# Designing a binder for a DUF3016 domain-containing protein, one swap at a time

The target is a DUF3016 domain-containing protein from Pseudoalteromonas.

Target sequence: MKSLKLLTLVIGLSSVGIAQAGESTVKWQDFDNYRDVRAANQSPASFEKQITINFEKHFAKLAEKLPSGYKLNVEVADLDLAGAIEFSGAKKTRVIQPFHYPQIKLSYTVTNPQGEVVNHASEVLLKDRGYLDKIKRSTSRAFYYEKRLVTNWFNSKVLSNIS

Starting binder, 69 residues: QESLKERALKNVKEIPGLGPEDIEELTEEDLREILEAEIEGYAKRAAKGDKEEKKQAERMIEFLRELLQ

Structure prediction before any mutation:
């Protein structure tokens, strides 16, 4: 009886596939709670969808650098996109200027394949006051500055603390 | 037949908030979700707007639906 249950459990463990790379999850709050996620010429719903897709794909891409079975779990507590919405008549544009630097507040955990938390922090404020002083790459136009800010955080606080 | 991404790239200047690099980096499913959310936004404008605003919103909805075909 006990040995048969143990054998079944071992079979179940051996069928738990080896994930090829690390994975991520992102929890969003109500976007109305964020400091600046205002849309320019597109609808708010479309812009919020674009934000969630772009950031979730970026976190997932970074998480692939984690060993197999690791998970990066993120909650976005605040988001202040680079620039600010300005009006010119009836038209809105997001204007990029030095004093409108990007800020992201997030909480995160990193779990190993056993589900143990190996790295975590709560309410970490990411900001890049000098974001226009750096060479800009144009490989991704949407949310470039925010993605760079997230990448720098990931490399310095997440990846460096598990390898 | 032409894919959604090919049609979107051909018409990129008419699509609010997306550039060519954005379209190239999105999956077709993600792009569809963004454009469908935009249709919902224009539907709200049409419901709240005056006669001219409604007409403009309806033209944009038609355009976006044709892209999604």
């Amino acid at each position: 009886m006990k040995s048969l249950k143990l054998l079944t459990l071992v079979i179940g463990l051996s069928s738990v596939g080896i994930a090829q790379a690390g994975e991520s999850t992102v929890k969003w709050q109500d976007f109305d709670n964020y400091r600046d996620v205002r849309a320019a010429n597109q609808s708010p719903a479309s812009f919020e969808k674009q934000i969630t897709i772009n950031f979730e794909k970026h976190f997932a891409k970074l998480a692939e650098k984690l060993p197999s079975g690791y998970k990066l779990n993120v909650e976005v507590a605040d988001l202040d996109l680079a620039g600010a919405i300005e009006f010119s008549g009836a038209k809105k544009t997001r204007v990029i200027q030095p004093f409108h630097y990007p800020q992201i507040k997030l909480s995160y955990t990193v779990t190993n394949p056993q589900g143990e938390v190996v790295n975590h922090a709560s309410e970490v404020l990411l900001k890049d006051r000098g974001y226009l002083d750096k060479i800009k790459r144009s490989t991704s136009r949407a949310f470039y500055y925010e993605k760079r800010l997230v990448t720098n955080w990931f490399n310095s606080k997440v990846l460096s603390n598990i390898s | 037949q032409e894919s959604l991404k090919e049609r979107a790239l051909k018409n990129v200047k008419e699509i609010p908030g997306l550039g060519p690099e954005d379209i190239e980096e999105l999956t077709e499913e993600d792009l569809r979700e963004i454009l469908e959310a935009e249709i919902e936004g224009y539907a709200k404008r049409a419901a709240k707007g005056d006669k001219e605003e409604k007409k403009q919103a309806e033209r944009m909805i038609e355009f976006l639906r044709e892209l999604l075909q």

Every verdict on binding here comes from a computer's scoring of a modelled interface, and the structures are modelled too; nothing was measured in a laboratory.

## 1. Leu18 to Tyr, Ile34 to Gln and Glu38 to Ser

With Leu18 to Tyr, Ile34 to Gln and Glu38 to Ser in place, predicted binding falls sharply. In the reference, here the starting design, the binder's Leu18 sits in a loop and only grazes the target's Gln50. The other two positions are on the binder's third helix and do more. Ile34 rests against the target's Lys49, Gln50 and Ile53, and its backbone hydrogen-bonds to Ser46. Glu38 sits against Gln42, Ser43 and Ser46, with hydrogen bonds to both serines and to the backbone of Ser43.

In the variant, the model no longer settles on a way for the two proteins to meet. A likely contributor is that a polar Gln replaces a greasy side chain beside Ile53 while a short, uncharged Ser replaces Glu38, but three swaps made together can't be told apart. The reference stays as it was.

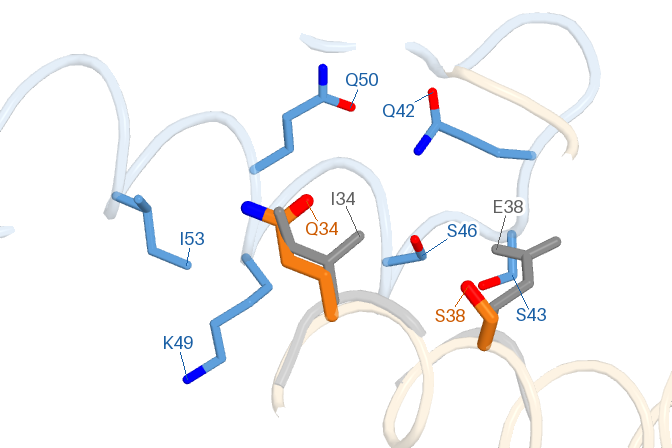
Ile34 to Gln and Glu38 to Ser, laid onto the earlier design's pose, with the old side chains in gray, the new ones in orange and the target's Gln42, Ser43, Ser46, Lys49, Gln50 and Ile53 in blue. The close-ups each come from a single predicted structure, whose polar contacts are dashed; the discussion ignores those that don't recur across predictions.

## 2. Glu25 to Leu

When you put Glu25 to Leu into the binder, the predicted affinity for the target falls sharply. Glu25 is on the binder's second helix, where it comes only loosely near two target lysines, Lys57 and Lys147. Leu is similar in size but carries no charge and is greasy rather than polar.

The modelled complex loses any dependable arrangement, so there are no new contacts to compare. Such light contacts in the reference don't explain so large a drop. The starting design remains the reference.

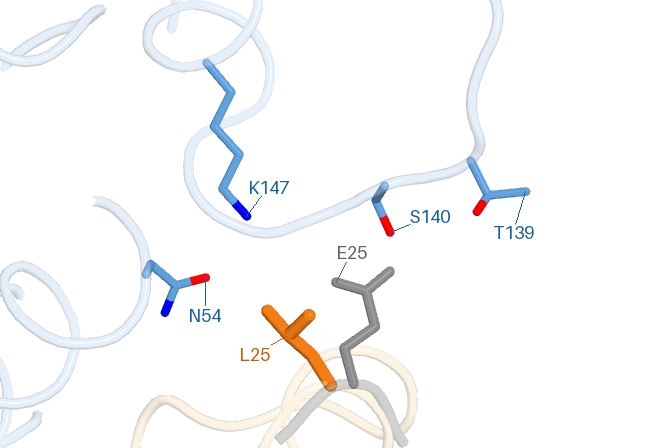
Glu25 to Leu, shown with the target's Asn54, Thr139, Ser140 and Lys147.

## 3. Glu21 to Gln, Asp30 to Thr and Arg45 to Trp

The predicted affinity of the variant with Glu21 to Gln, Asp30 to Thr and Arg45 to Trp, set against the reference, comes out far behind. Glu21, on the second helix, lies near the target loop from Ser138 to Arg141. Asp30, on the third helix, sits against Ile53 and forms a salt bridge with Lys57. Arg45, further along that helix, passes close to Asn41, Gln42 and Ser43 without a firm contact.

With all three changed, the model can't place the binder with confidence. The swaps remove two negative charges, one of them paired with Lys57, and that probably hurts. The trial doesn't show how much each swap matters, and the reference is unchanged.

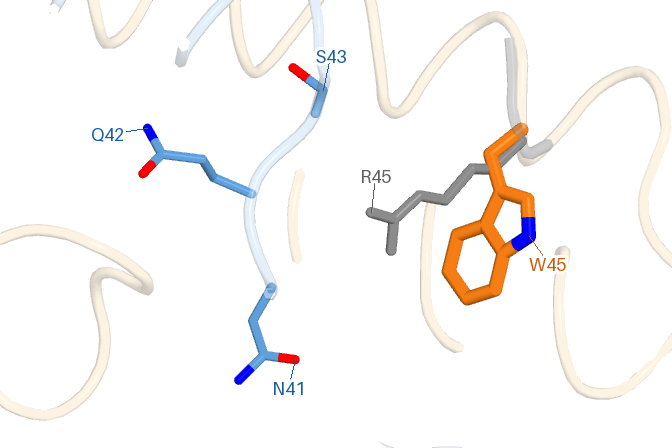
Arg45 to Trp, laid onto the earlier design's pose, near the target's Asn41, Gln42 and Ser43.

## 4. Glu33 to Met, Ile34 to Val and Glu38 to Ile

With Glu33 to Met, Ile34 to Val and Glu38 to Ile in place, predicted binding drops a long way. All three positions are on the third helix. Glu33 forms a salt bridge with the target's Lys49, Ile34 covers Lys49, Gln50 and Ile53, and Glu38 hydrogen-bonds to Ser43 and Ser46.

The variant has no reliable modelled interface. Ile34 to Val is a mild change, since both side chains are greasy and Val is only a little smaller. The other two swaps each trade a negative charge for a nonpolar side chain, which seems a poor match for a lysine and a pair of serines. That remains an inference, because the three were never separated here. The starting design is still the reference.

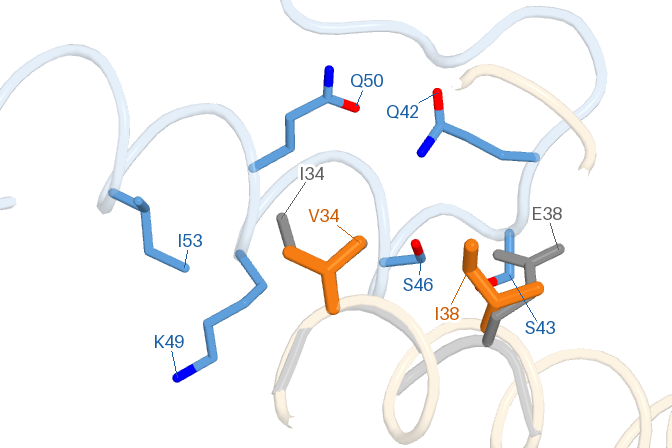
Ile34 to Val and Glu38 to Ile, laid onto the earlier design's pose, beside the target's Gln42, Ser43, Ser46, Lys49, Gln50 and Ile53.

## 5. Asp30 to Glu

When you put Asp30 to Glu into the binder, the predicted affinity for the target rises clearly. Asp30 already touches Ile53 and pairs with Lys57. Glu has the same negative charge on a side chain one carbon longer.

In the new model, Glu30 keeps the contact with Ile53 and the salt bridge with Lys57, and now also rests against the lysine's side chain. The extra length probably lets it cover more of Lys57 without giving up the charge pairing. This swap is carried forward, so the reference now has Glu30.

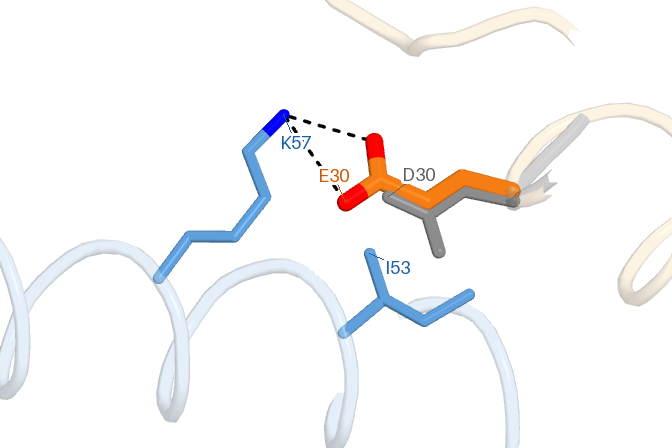
Asp30 to Glu, with the target's Ile53 and Lys57.

## 6. Leu26 to Ala

The predicted affinity of the Leu26 to Ala variant, set against the reference, comes out behind. Leu26 sits in a loop of the binder, lightly touching the target's Ile53 and Lys57.

Ala26 is left with only a faint contact to Lys57. There is also a change at a distance: the binder's Asp22 loses its hydrogen bond to the backbone of Ala142. The smaller side chain offers less nonpolar surface near Ile53, which may be part of the cost. Leu26 stays.

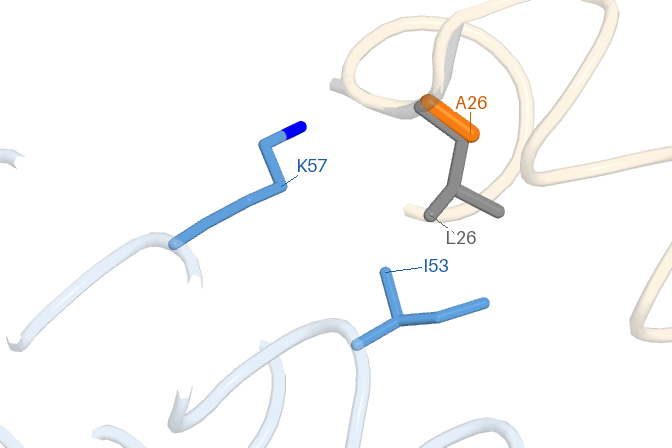
Leu26 to Ala, near the target's Ile53 and Lys57.

## 7. Glu30 to Gln

With Glu30 to Gln in place, predicted binding falls. This trial returns to the position changed in trial 5, and it is a clean test of charge, because Gln is almost the same size as Glu but neutral.

Gln30 still rests against the target's Ile53. It loses both the salt bridge with Lys57 and the contact along that lysine's side chain. The likely reading is that the negative charge matters here, and not just the length of the side chain. The reference keeps Glu30.

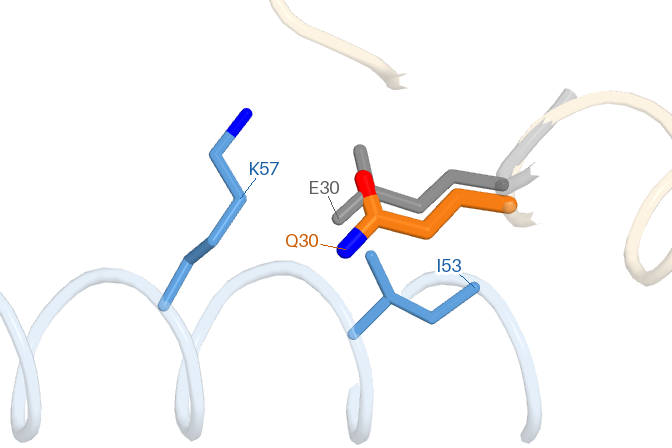
Glu30 to Gln, with the target's Ile53 and Lys57.

## 8. Gln56 to Glu

When you put Gln56 to Glu into the binder, the predicted affinity for the target goes up. Position 56 is on the binder's fourth helix and has no steady contact with the target, either before or after the swap.

The side chain gains a negative charge at nearly constant size, but nothing at the interface accounts for the improvement. It is best taken as an unexplained gain. The swap is kept, and the reference now carries Glu30 and Glu56.

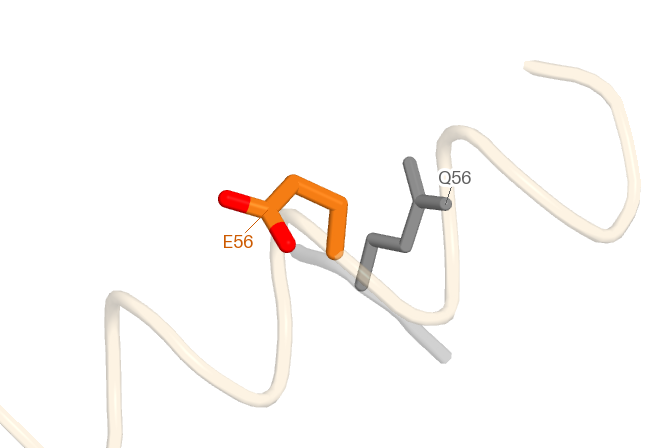
Gln56 to Glu, where no target residue is close enough to be drawn.

## 9. Glu25 to Asn

The predicted affinity of the Glu25 to Asn variant, set against the reference, comes out behind. In the current reference, Glu25 forms a salt bridge with the target's Arg141, and its backbone hydrogen-bonds to Lys57.

Asn25 keeps the backbone hydrogen bond but, being neutral, loses the salt bridge. Other contacts shift as well. The binder's Glu21 loses a hydrogen bond to Ser140, and Asp22 loses the one to the backbone of Ala142, while Ile34 gains contact with Lys49 and Ala37 with Ala45. With so many changes at once, the contacts don't single out a cause. Glu25 stays in the reference.

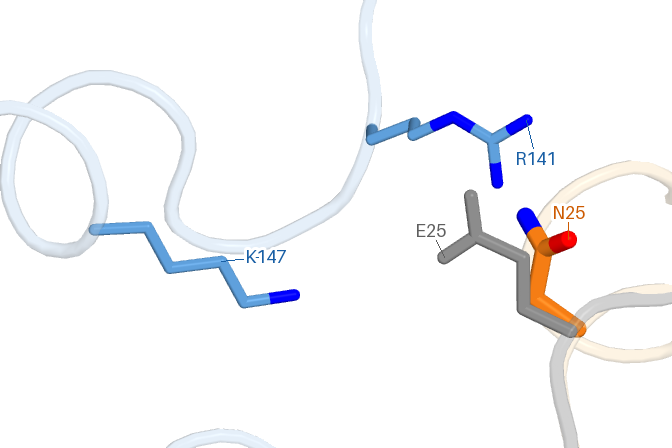
Glu25 to Asn, with the target's Arg141 and Lys147.

## 10. Glu52 to Ile

With Glu52 to Ile in place, predicted binding stays about level. Glu52 is on the fourth helix and has no steady contact with the target.

Ile52 has none either, even though the swap replaces a charged side chain with a greasy one. A level result fits a position that takes no part in the interface. The swap isn't carried forward, and Glu52 remains.

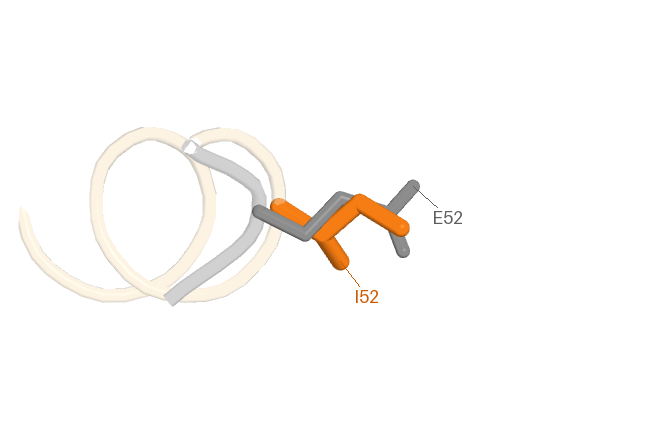
Glu52 to Ile, with no target residue close enough to be drawn.

## 11. Glu38 to Trp

When you put Glu38 to Trp into the binder, the predicted affinity for the target falls steeply. This is the first time Glu38 changes alone. In the reference it hydrogen-bonds to Ser43, to the backbone of Ser43 and to Ser46, and it also lies against Gln42 and Ser46.

With Trp38, the model finds no arrangement it can trust. A large aromatic side chain with no negative charge probably can't replace Glu among these small polar residues. The reference keeps Glu38.

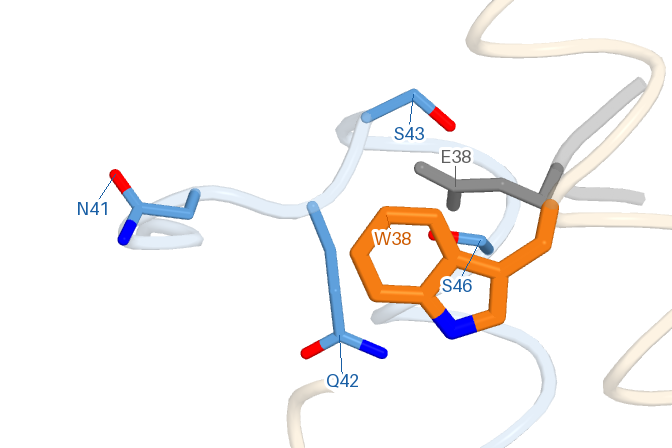
Glu38 to Trp, near the target's Asn41, Gln42, Ser43 and Ser46.

## 12. Ile34 to His

The predicted affinity of the Ile34 to His variant, set against the reference, comes out far behind. Ile34 lies against the target's Gln50 and Ile53, while its backbone hydrogen-bonds to Ser46.

After the swap, no dependable interface is left in the model. His is more polar than Ile, so it is probably a weaker partner for greasy Ile53. Here the position is tested alone, and Ile34 stays.

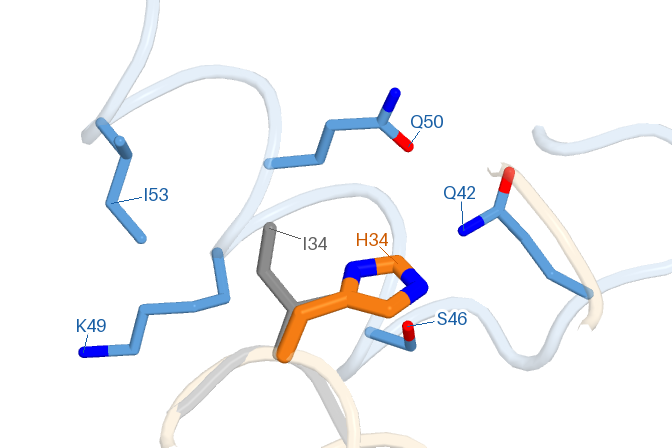
Ile34 to His, laid onto the earlier design's pose, with the target's Gln42, Ser46, Lys49, Gln50 and Ile53.

## 13. Pro16 to Lys

With Pro16 to Lys in place, predicted binding holds roughly steady. Pro16 is in a binder loop, resting against the target's Asn41 and Gln42.

Lys16 keeps the contact with Gln42 and gives up the one with Asn41. Elsewhere, the binder's Ile34 picks up a contact with Lys49. The long side chain of Lys can evidently still reach Gln42 in the model, which may be enough to hold the level. The reference keeps Pro16.

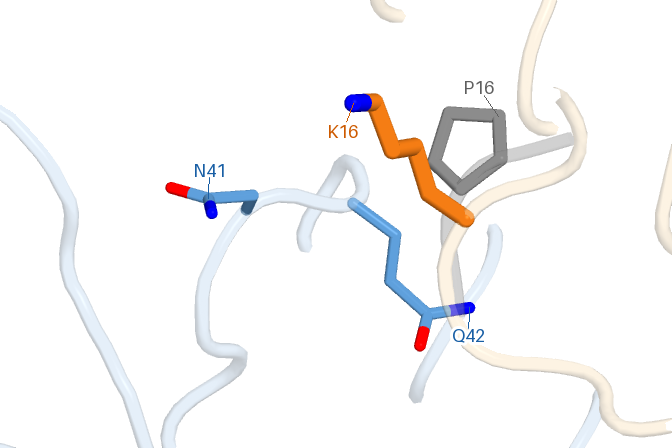
Pro16 to Lys, beside the target's Asn41 and Gln42.

## 14. Glu25 to Pro

When you put Glu25 to Pro into the binder, the predicted affinity for the target holds about even. Like Asn in trial 9, Pro25 loses the salt bridge with Arg141 and keeps the backbone hydrogen bond to Lys57.

Asp22 again loses its hydrogen bond to the backbone of Ala142, and Pro16 loses its contact with Gln42. In return, Glu21 gains contact with Ser140, Ile34 with Lys49 and Ala37 with Ala45. These gains may offset the losses. The useful point is that losing the Arg141 salt bridge doesn't by itself guarantee a weaker prediction. Glu25 remains in the reference.

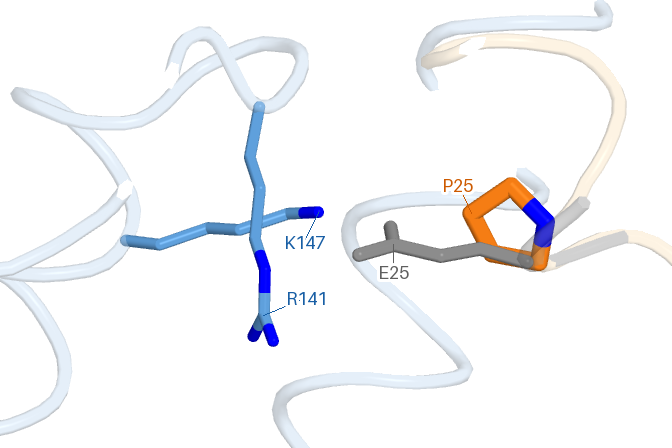
Glu25 to Pro, with the target's Arg141 and Lys147.

## 15. Glu38 to Asp

The predicted affinity of the Glu38 to Asp variant, set against the reference, comes out behind. This is the gentlest change tried at position 38: the charge stays and the side chain becomes one carbon shorter.

Asp38 still hydrogen-bonds to Ser43 and to its backbone, and still touches Ser46. It loses the hydrogen bond to Ser46 and the contact with Gln42. The shorter side chain probably can't satisfy both serines at once, so length seems to matter here as well as charge. Glu38 stays.

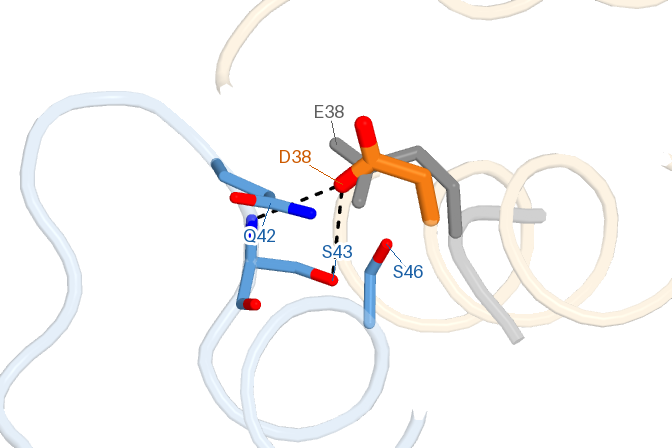
Glu38 to Asp, with the target's Gln42, Ser43 and Ser46.

## 16. Pro16 to Glu, Asp22 to Pro and Glu38 to Asp

With Pro16 to Glu, Asp22 to Pro and Glu38 to Asp in place, predicted binding falls sharply. Glu16 is only loosely near Asn41 and Gln42. Pro22 can't make the side-chain hydrogen bond that Asp22 made to the backbone of Ala142, and merely skims Gln50. Asp38 keeps a hydrogen bond to Ser43 and contact with Ser46, but loses the hydrogen bonds to Ser46 and to the backbone of Ser43.

Glu38 to Asp alone gave a smaller drop, so the other two swaps probably add to the damage, though their shares can't be separated. None of the three is kept.

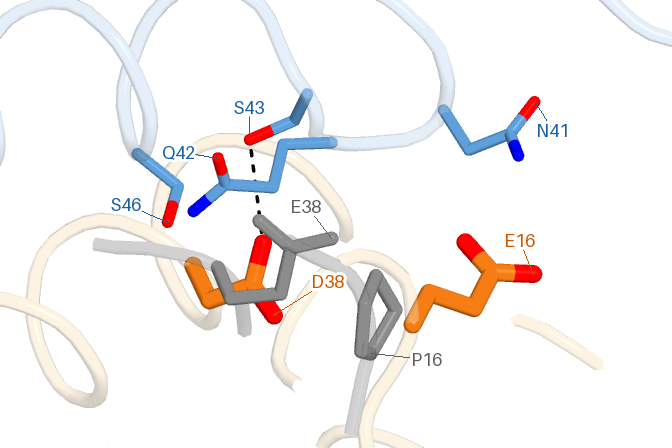
Pro16 to Glu and Glu38 to Asp, near the target's Asn41, Gln42, Ser43 and Ser46.

## 17. Glu2 to Leu, Glu28 to Asp and Tyr42 to Gln

When you put Glu2 to Leu, Glu28 to Asp and Tyr42 to Gln into the binder, the predicted affinity for the target rises. Glu2, near the start of the chain, and Glu28, on the third helix, have no steady target contact before or after. Tyr42, also on the third helix, brushes Asn41, and Gln42 of the binder gives up even that.

The visible changes are elsewhere. Leu18 now rests against the target's Gln50, and Glu21 gains hydrogen bonds to Thr139 and to the backbone of Ser140, while Ile34 loses its backbone hydrogen bond to Ser46. How the swaps cause these shifts isn't clear, and no single one can take the credit. All three are carried forward, joining Glu30 and Glu56 in the reference.

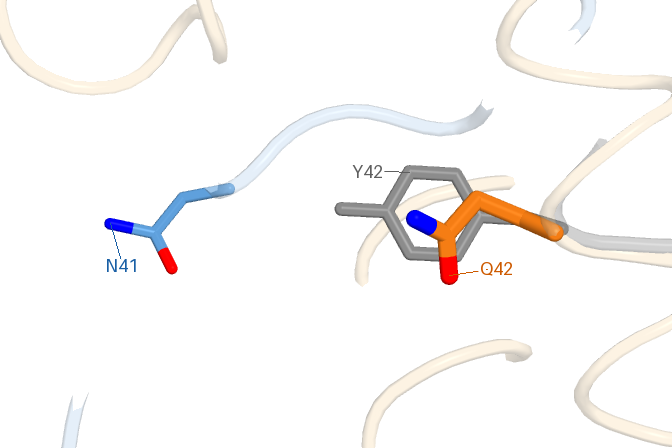
Tyr42 to Gln, with the target's Asn41.

## 18. Leu18 to Met

The predicted affinity of the Leu18 to Met variant, set against the reference, comes out about even. Leu18 now has a proper contact with the target's Gln50, and Met18 keeps only a loose one.

Glu21 also loses its hydrogen bond to the backbone of Arg141. Met is nonpolar and close to Leu in size, which may be why the swap is tolerated. Leu18 stays in the reference.

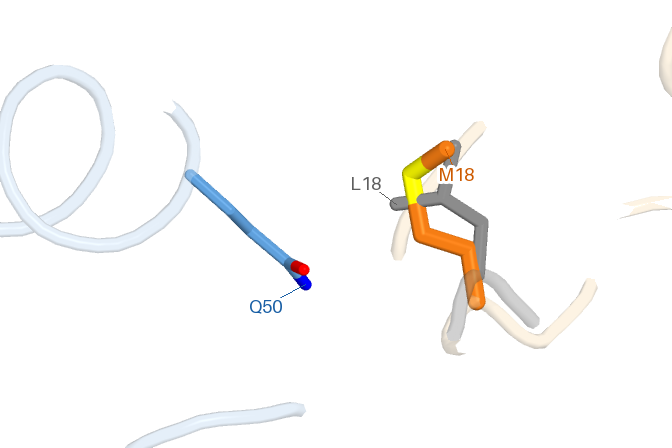
Leu18 to Met, beside the target's Gln50.

## 19. Leu18 to Glu

With Leu18 to Glu in place, predicted binding falls. As with Met, the contact with Gln50 loosens, but here the new side chain is charged.

Glu21 loses its hydrogen bonds to the backbones of both Ser140 and Arg141. Asp22 gains contacts with Arg141 and Ala142, which evidently don't make up for the loss. Set beside the level result for Met, this suggests that position 18 prefers a nonpolar side chain. Leu18 is kept.

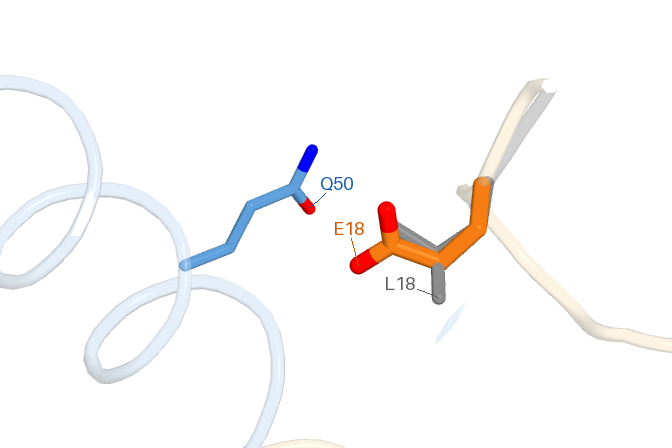
Leu18 to Glu, beside the target's Gln50.

## The final design

The best design is the reference from trial 17. It differs from the start by Glu2 to Leu, Glu28 to Asp, Asp30 to Glu, Tyr42 to Gln and Gln56 to Glu, and its predicted binding is far stronger than the starting design's.

Final binder sequence: QLSLKERALKNVKEIPGLGPEDIEELTDEELREILEAEIEGQAKRAAKGDKEEKKEAERMIEFLRELLQ

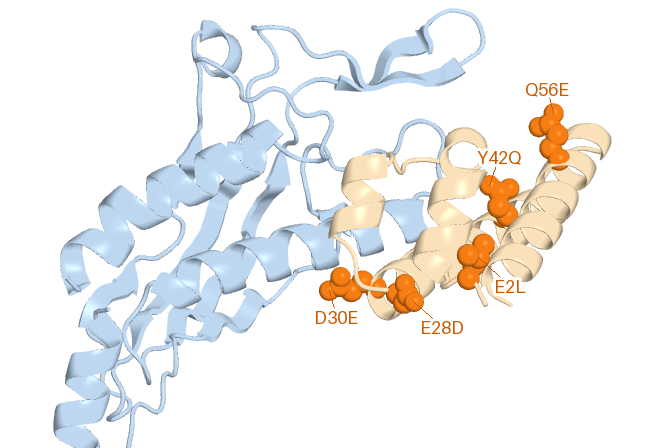
The whole final complex, with the target in pale blue, the binder in pale orange and the side chains that differ from the start as orange spheres.

## What this target wants from a binder

The predictions favor a third helix that matches the target's mix of lysine, serine and isoleucine. Position 30 wants a long, negatively charged side chain facing Lys57: Glu beats both the shorter Asp and the neutral Gln. Position 38 wants Glu, with the charge and length to reach both Ser43 and Ser46. Asp is weaker and Trp far worse, while Ser and Ile failed only in company with other swaps. Between them, position 34 wants a greasy side chain against Ile53 and Gln50. His is strongly disfavored there, and Val remains unresolved.

Around that core, nonpolar side chains suit positions 18 and 26: Leu or Met at 18, and Leu rather than Ala at 26. Position 16 tolerates Lys as well as Pro. Position 25 is harder to read, since Pro holds level, Asn is worse and Leu far worse, so Glu is the safe choice rather than a proven need. Glu21, Asp22 and Glu33 make sensible polar or charged contacts, but they were changed only alongside other residues, so their individual worth is untested.

What to avoid is losing negative charge opposite Lys57, or putting bulky or greasy groups beside the serines. Finally, some predicted gains came from swaps with little or no contact with the target, so residues away from the interface deserve testing too, even when the contacts can't say why they help.